# Nanobody design against a Veillonella BppU N-terminal domain-containing protein

Target sequence: MAKKGKSHAAEYDFTLDQGSDYRFQLEIYNSDDTPKDITKNTYVCKIRRDAEDEEVLTEAVATIISNNIVEFHFRDEDTGNIDTDGLNYQELTEATYDILQITPDGEVTRLVNGFCSVSPGISYH

Starting nanobody, numbered sequentially rather than by an antibody scheme: QVQLQESGGGLVQAGGSLRLSCAASGSKVSNHSMTWYRQAPGKQREWVATMSTLGRLNYASSVEGRFTLSRDNAKNTVYLQMNSLKPEDTAVYYCNLLLGITNYWGQGTQVTVSS

The two are predicted to dock like this:
């Protein structure tokens, strides 16, 4: 259960509109509040229906845009492919996500986790 | 239980090619980020290339243009095609599957590039 043992990950919830682009950025700091040099790290942001599901609904493209800032971009073609169970525009598909930091030698840290609500695209079949 | 089996390593002359395979069991490769790392003697393990769950490819600058990742979902296998090999590519190559925050590693396969 994500609530137990979650002591240092930030929690944020957001909504994706199916078929639309969505972008957000993280500014990353050391424990002494100085900007952290992240330029050699890899970042992963995946959305699942449930944290225990292996299947990924979609995944953001992560781009390091400065020494301590990474941007996550859910591309419109990828959000358009999310299976929303045939729900109409006003009915959201609830999902979970996290953001992982991976060092060049493979060490993984979870930075953020939370819920993502997926709003079905009204123009989809 | 997730298990990874690398194969395809060996001895090759500089300028040659090898194709590494990573066959997975216990989980589908299409559900995870699949990564190759390598470790040369006396050096820290270093990232080589990653295929995201959606199939996006990223390469370390030292191998970009020479190495190509691919995936065969029916065989539950990822491949690393290594062309224009250099002596600096000599290392043990490790396949990695990231499930949540847990890394699963294969046993590694030796690649040796002679001058």
């Amino acid at each position: 259960m994500a609530k137990k043992g979650k002591s240092h990950a930030a929690e944020y919830d957001f909504t994706l509109d199916q078929g639309s682009d969505y972008r957000f950025q993280l500014e990353i700091y050391n424990s002494d509040d100085t900007p952290k040099d992240i330029t050699k790290n890899t970042y992963v942001c995946k959305i699942r229906r449930d944290a225990e599901d292996e299947e990924v609904l979609t995944e953001a493209v992560a781009t390091i845009i400065s020494n301590n800032i990474v941007e996550f971009h859910f591309r419109d073609e990828d959000t358009g492919n999310i299976d929303t169970d045939g729900l109409n525009y006003q009915e959201l598909t609830e999902a979970t996500y996290d953001i992982l930091q991976i060092t060049p030698d493979g060490e993984v840290t979870r930075l953020v986790n939370g819920f993502c609500s997926v709003s079905p695209g009204i123009s989809y079949h | 239980q997730v298990q990874l089996q690398e194969s395809g390593g060996g001895l090759v002359q500089a300028g040659g090619s090898l194709r590494l395979s990573c066959a997975a069991s216990g989980s589908k490769v299409s559900n995870h980020s699949m990564t190759w790392y390598r470790q040369a003697p006396g050096k820290q393990r270093e990232w080589v290339a990653t295929m995201s769950t959606l199939g996006r490819l990223n390469y370390a600058s030292s191998v970009e243009g020479r190495f190509t990742l691919s995936r065969d979902n029916a065989k539950n296998t990822v491949y690393l095609q290594m062309n224009s090999l250099k002596p600096e590519d000599t290392a043990v190559y490790y396949c990695n599957l990231l499930l949540g925050i847990t890394n699963y590693w294969g046993q590694g396969t030796q690649v040796t590039v002679s001058s």

All structures and binding effects described here are computed predictions, not measurements.

## Mutant 1

The binder's mutations are serine 33 to valine in CDR1 and isoleucine 101 to tyrosine in CDR3. Ser33 hydrogen-bonds to target Lys46, and Ile101 rests against target Val108 and Arg110.

In simulations, this mutant is predicted to bind far less favorably than the starting design, which remains the baseline (the best design so far). No reliable pose emerges. Valine lacks a hydroxyl for Lys46 and tyrosine may be too bulky, so either could be responsible.

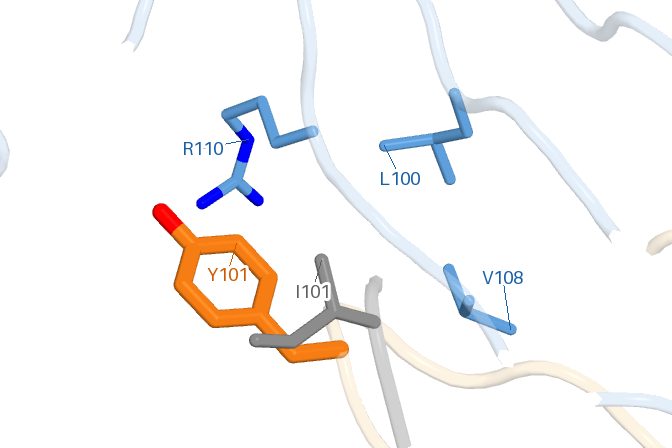
Isoleucine 101 to tyrosine overlaid on the baseline pose, with the old side chain gray, the new one orange and target Leu100, Val108 and Arg110 blue. The close-ups each come from a single predicted structure, whose polar contacts are dashed; the text counts only contacts that most of the models share.

## Mutant 2

The binder changes asparagine 31 to tryptophan in CDR1 and serine 52 to glycine in CDR2. Asn31 lies against target Glu54, and Ser52 hydrogen-bonds to target Glu59.

Predicted binding goes up, and both mutations enter the baseline. Trp31 reaches target Glu55 as well as Glu54, plausibly because its broad ring covers more of this acidic loop. Gly52 only grazes Glu59, but binder Thr53 gains a hydrogen bond there while losing one to target Lys46. The mutations' separate contributions are unknown.

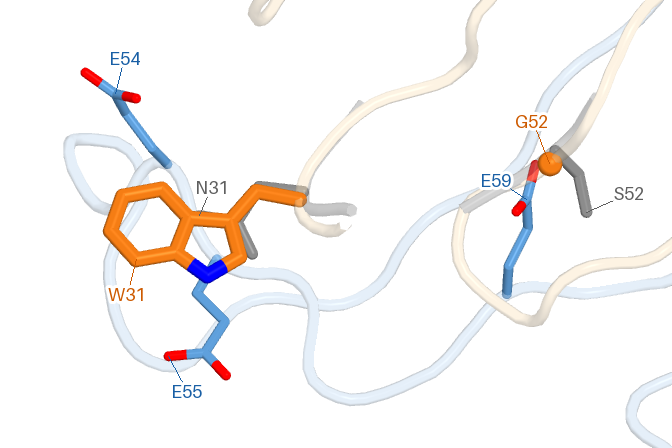
Asparagine 31 to tryptophan and serine 52 to glycine, with target Glu54, Glu55 and Glu59.

## Mutant 3

In CDR2, the mutations are threonine 53 to lysine and leucine 54 to isoleucine. Thr53 hydrogen-bonds to target Glu59 and touches target Lys46 and Val56. Leu54 contacts target Thr58, Glu59 and Asp78.

The pair greatly weakens predicted binding and is dropped. The complex has no dependable pose. A long, positive side chain beside target Lys46 may be unwelcome, though isoleucine's different branching could also matter.

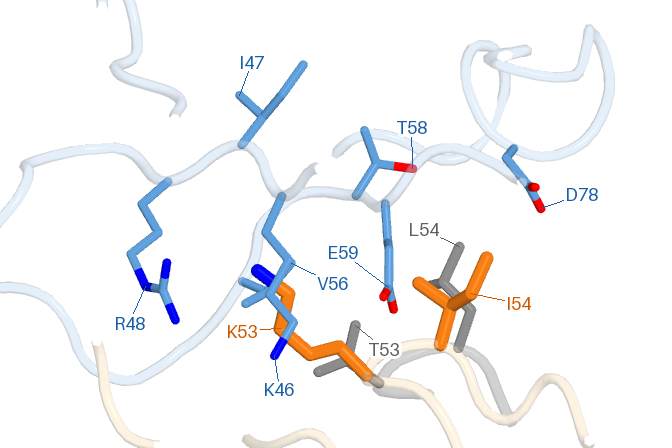
Threonine 53 to lysine and leucine 54 to isoleucine overlaid on the baseline pose, with target Lys46, Val56, Thr58, Glu59 and Asp78.

## Mutant 4

CDR1 changes serine 27 to threonine and serine 33 to asparagine. These serines hydrogen-bond to target Glu54 and Lys46, respectively.

The modeled complex suggests looser binding, so the baseline stands. Both new residues keep those hydrogen bonds, and the contacts do not explain the loss.

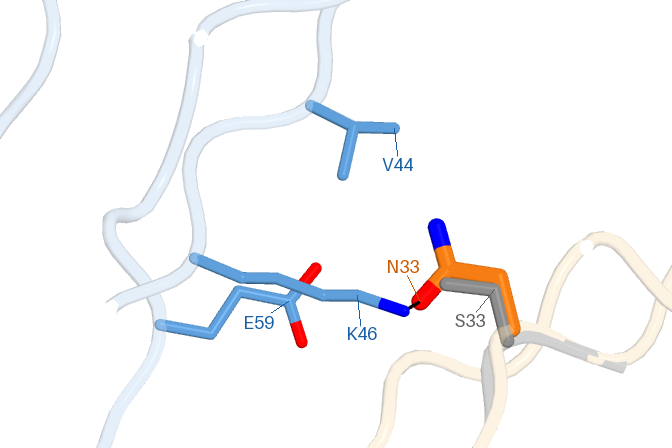
Serine 33 to asparagine, with target Val44, Lys46 and Glu59.

## Mutant 5

The binder changes tryptophan 31 to histidine and, in CDR3, leucine 98 to methionine. Trp31 covers target Glu54 and Glu55, and Leu98 touches target Val108.

From simulations, the mutant is expected to bind much less favorably than the baseline, and it is set aside. Its placement on the target is uncertain. Histidine's smaller ring may cover too little of the loop, or flexible methionine may fit poorly.

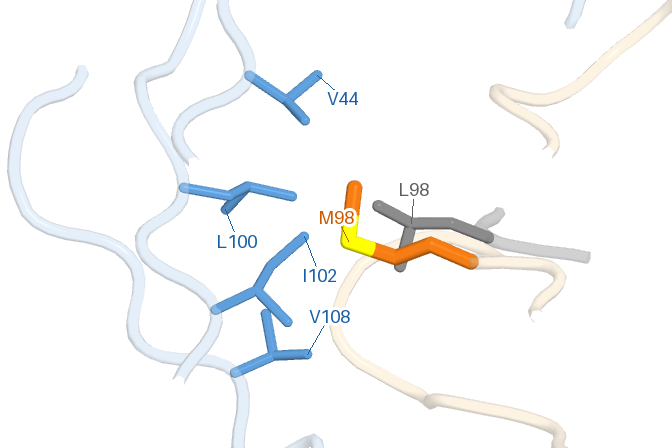
Leucine 98 to methionine, with target Val44, Leu100, Ile102 and Val108.

## Mutant 6

The only mutation is serine 33 to threonine, at the binder position that hydrogen-bonds to target Lys46.

Computed binding rises, and Thr33 joins the baseline. The hydrogen bond persists, and binder framework residue Trp47 now also packs against target Pro104. Threonine keeps the hydroxyl and adds a methyl group, which may fill space or steady the side chain.

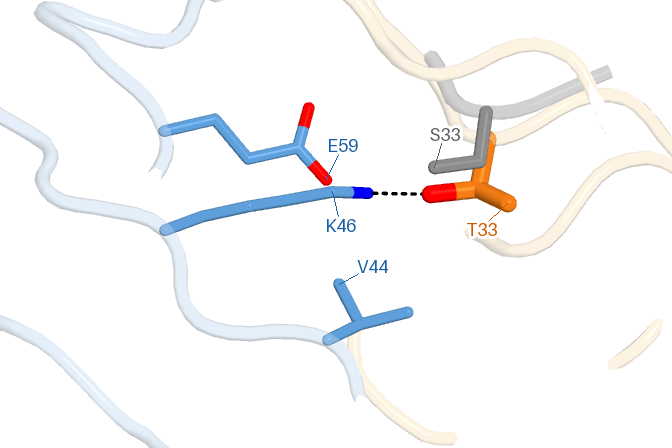
Serine 33 to threonine, with target Val44, Lys46 and Glu59.

## Mutant 7

CDR2 changes arginine 56 to isoleucine. Arg56 lies against target Val61, close to the like charge of target Arg75.

This mutation sharply weakens predicted binding and is not kept. No trustworthy pose is found, even though a possible repulsion is gone. Arginine's reach and charge probably matter more, since in the starting design it forms a salt bridge with target Asp78.

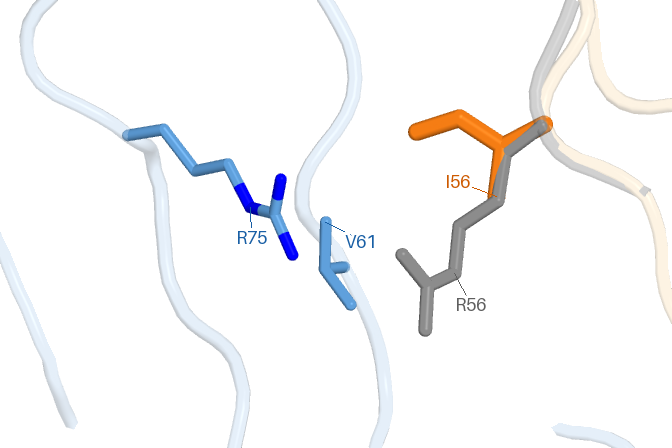
Arginine 56 to isoleucine overlaid on the baseline pose, with target Val61 and Arg75.

## Mutant 8

The binder changes tryptophan 31 back to asparagine and, in CDR2, asparagine 58 to lysine. Trp31 spans target Glu54 and Glu55, while Asn58 has no consistent contact.

The model suggests much looser binding, and the baseline is unchanged. Asn31 touches only Glu54, and Lys58 just brushes target Ala62. Reduced coverage of the acidic loop is a likely cause, although it is not isolated here.

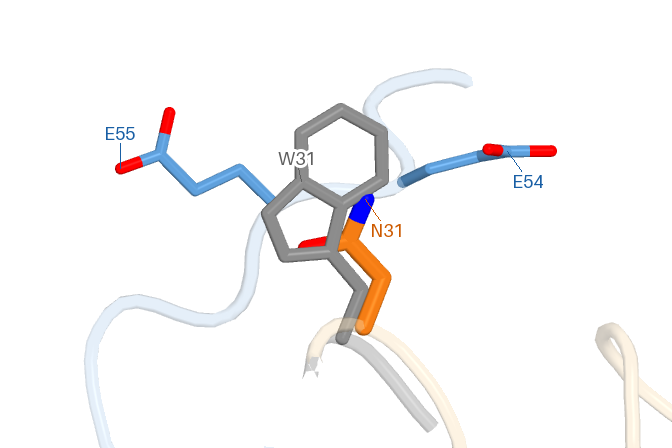
Tryptophan 31 to asparagine, with target Glu54 and Glu55.

## Mutant 9

CDR1 changes threonine 33 to lysine. Thr33 hydrogen-bonds to target Lys46.

Simulations predict that this mutant binds far less favorably, so Thr33 stays. The complex does not settle into a credible pose. Lysine probably crowds the site and sets a positive charge against Lys46.

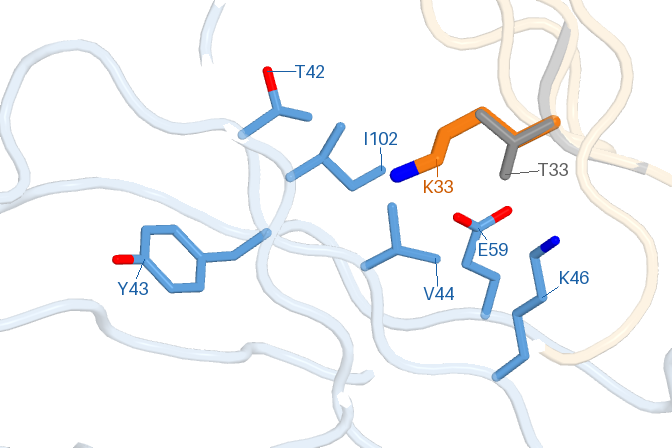
Threonine 33 to lysine overlaid on the baseline pose, with target Val44, Lys46, Glu59 and Ile102.

## Mutant 10

CDR1 changes serine 27 to glycine. Ser27 hydrogen-bonds to target Glu54.

Predicted binding drops steeply, and the mutation is discarded. Gly27 makes no lasting contact, and binder Ile101 loses target Arg110. The missing hydroxyl likely costs an anchor on the acidic loop, and glycine may also make CDR1 floppier.

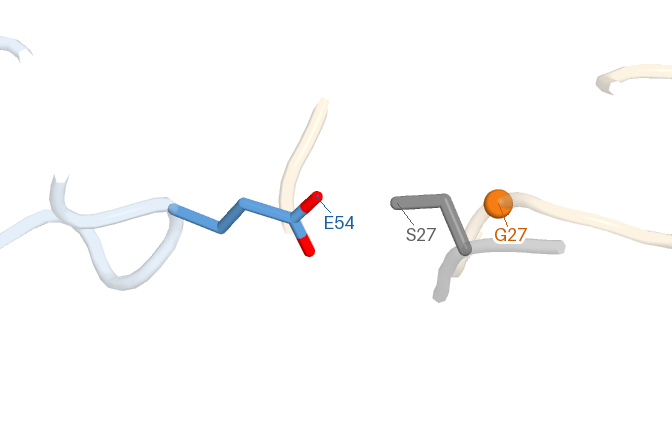
Serine 27 to glycine, with target Glu54.

## Mutant 11

The binder changes tryptophan 31 to tyrosine and, in CDR3, asparagine 103 to leucine. Trp31 contacts target Glu54 and Glu55, and Asn103 hydrogen-bonds to the backbone of target Gly106.

Together they greatly weaken modeled binding, and neither is kept. Tyr31 reaches only Glu54. Leu103 packs against target Gly106 and Val108, but its side chain cannot hydrogen-bond. Binder framework residues Tyr37 and Arg45 also lose their hold around target Asp105. Either region could account for the decline.

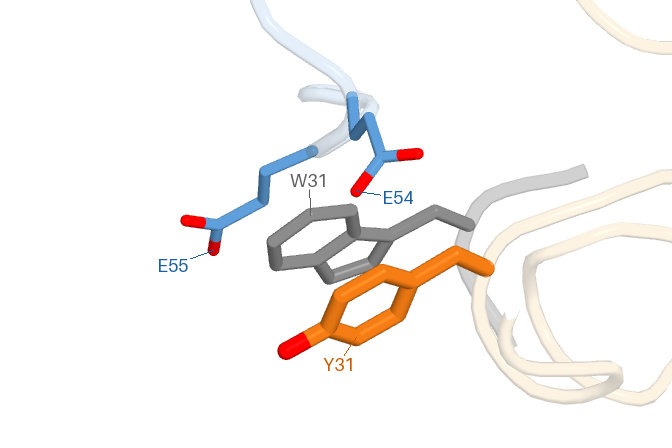
Tryptophan 31 to tyrosine, with target Glu54 and Glu55.

## Mutant 12

CDR2 changes threonine 53 to tyrosine. Thr53 hydrogen-bonds to target Glu59 through both backbone and side chain.

The model points to far looser binding, so the baseline holds. No convincing pose is obtained. Together with the lysine in mutant 3, this suggests that position 53 has little room for a large side chain.

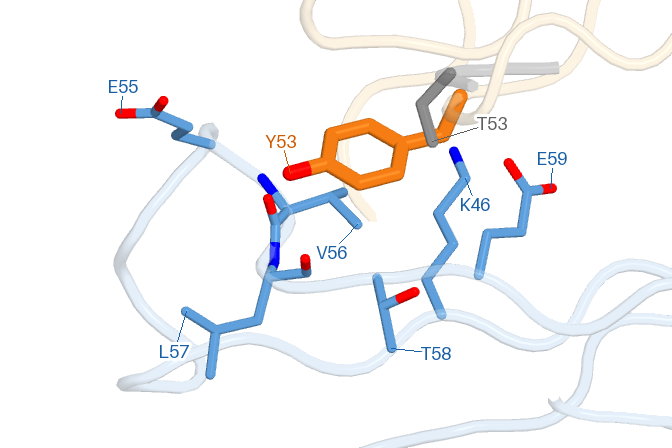
Threonine 53 to tyrosine overlaid on the baseline pose, with target Lys46, Val56, Thr58 and Glu59.

## Mutant 13

The binder changes glycine 52 back to serine and, in CDR3, glycine 100 to phenylalanine. Gly52 grazes target Glu59, and Gly100 makes only faint contact with target Arg48 and Leu100.

In simulations, this mutant is predicted to bind more favorably, and it becomes the baseline. Phe100 packs against target Arg48, Glu52, Asp53 and Glu54, while Ser52 still hardly meets Glu59. Binder His32 loses a hydrogen bond to Glu54, and binder Leu98 and Ile101 lose packing against target Val108. The ring's new contact surface is the likelier source of the gain, though it is not tested alone.

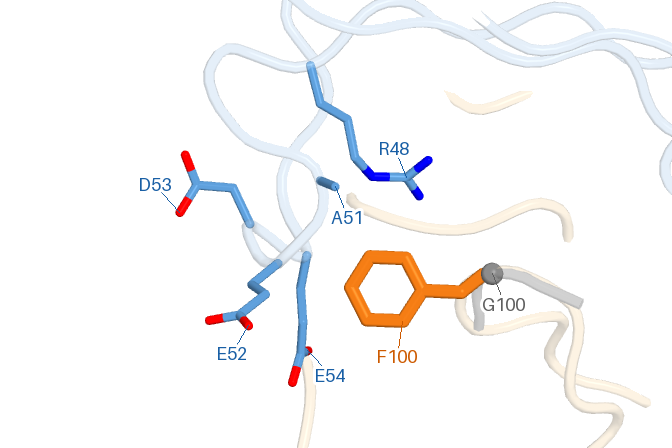
Glycine 100 to phenylalanine, with target Arg48, Ala51, Glu52, Asp53 and Glu54.

## Mutant 14

CDR3 changes leucine 98 to valine and phenylalanine 100 to tyrosine. Leu98 lightly touches target Lys46, Leu100, Ile102 and Val108. Phe100 sits against target Arg48 and Glu52 through Glu54.

Computed binding falls a long way, and both mutations are dropped. Val98 packs against Val108, and Tyr100 hydrogen-bonds to the target backbone from Ala51 through Glu54. These added bonds make the result hard to explain from contacts. Burying the hydroxyl may cost more than it returns, or valine may alter CDR3's shape.

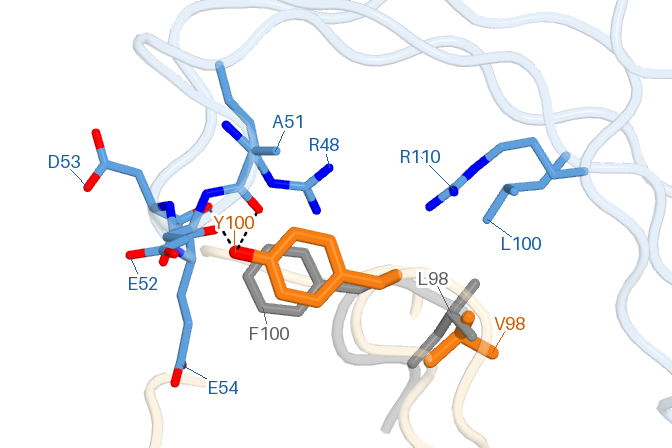
Phenylalanine 100 to tyrosine and leucine 98 to valine, with target Arg48, Ala51 through Glu54, Leu100 and Arg110.

## Mutant 15

CDR3 changes leucine 99 to isoleucine. Leu99 rests against target Glu54.

The swap weakens predicted binding and is not adopted. Ile99 still touches Glu54, but binder Arg56 loses its salt bridge to target Asp78, and binder Gln44 its hydrogen bond to target Asp105. Branching nearer the backbone may shift how the nanobody sits.

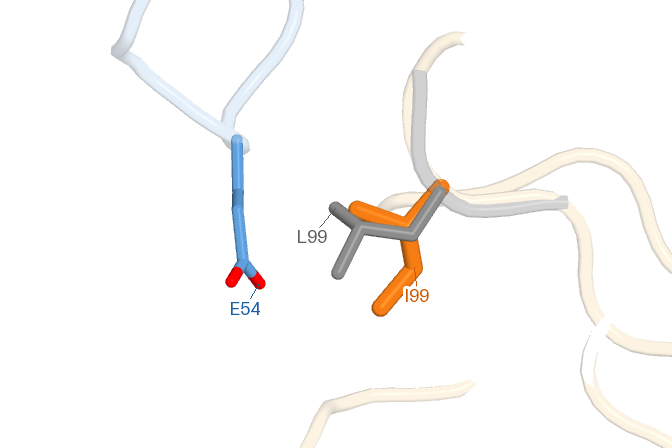
Leucine 99 to isoleucine, with target Glu54.

## Mutant 16

The binder changes histidine 32 to asparagine in CDR1 and asparagine 58 to lysine in CDR2. His32 lies against target Glu54, and Asn58 has no regular partner.

The modeled complex suggests essentially unchanged binding, and the baseline is retained. Asn32 only skims target Lys46, while Lys58 hydrogen-bonds to the backbone of target Ala62. The effects may be small or may cancel. Lys58 being tolerated here points further toward the loss of Trp31 as the problem in mutant 8.

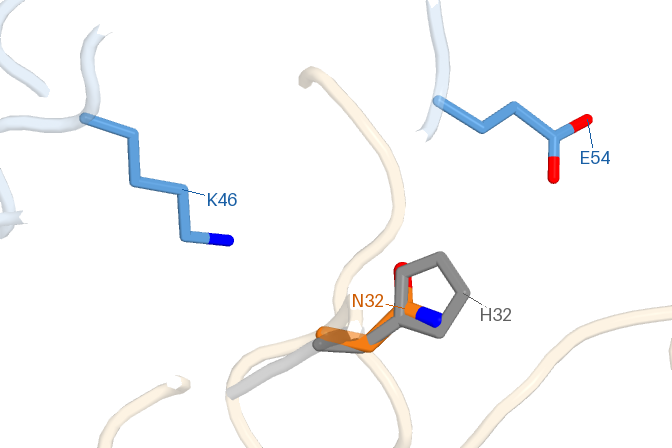
Histidine 32 to asparagine, with target Lys46 and Glu54.

## What the predictions favor

The best design is mutant 13, with this sequence: QVQLQESGGGLVQAGGSLRLSCAASGSKVSWHTMTWYRQAPGKQREWVATMSTLGRLNYASSVEGRFTLSRDNAKNTVYLQMNSLKPEDTAVYYCNLLLFITNYWGQGTQVTVSS

It differs from the start by asparagine 31 to tryptophan, serine 33 to threonine and glycine 100 to phenylalanine. It is predicted to bind far better, with a confidently modeled interface.

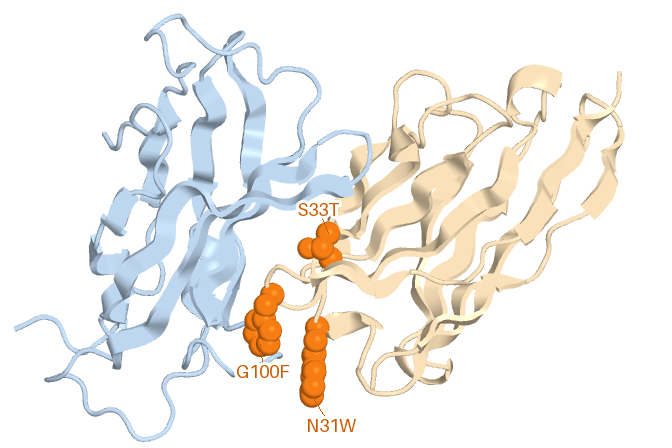
The final complex, with the target pale blue, the binder pale orange and side chains that differ from the start as orange spheres.

At the target's acidic loop, Glu52 through Glu55, the predictions favor broad rings from binder Trp31 and Phe100, supported by the Ser27 hydroxyl and Leu99. Every mutant that replaces either ring fares much worse, though each carries a second mutation.

Target Lys46 and Glu59 suit compact hydroxyl side chains, with threonine the best tried at binder positions 33 and 53. Beside them, binder Leu54 and the long, charged Arg56 meet target Asp78. Along target Pro104 through Gly106, the modeled interface relies on binder framework residues Tyr37, Gln44, Arg45 and Trp47 and on the polar side chain of Asn103.

The predictions argue against lysine at binder position 33, bulk at 53, glycine at 27 and isoleucine at 56 or 99. Extra hydrogen bonds alone are no assurance of better predicted binding.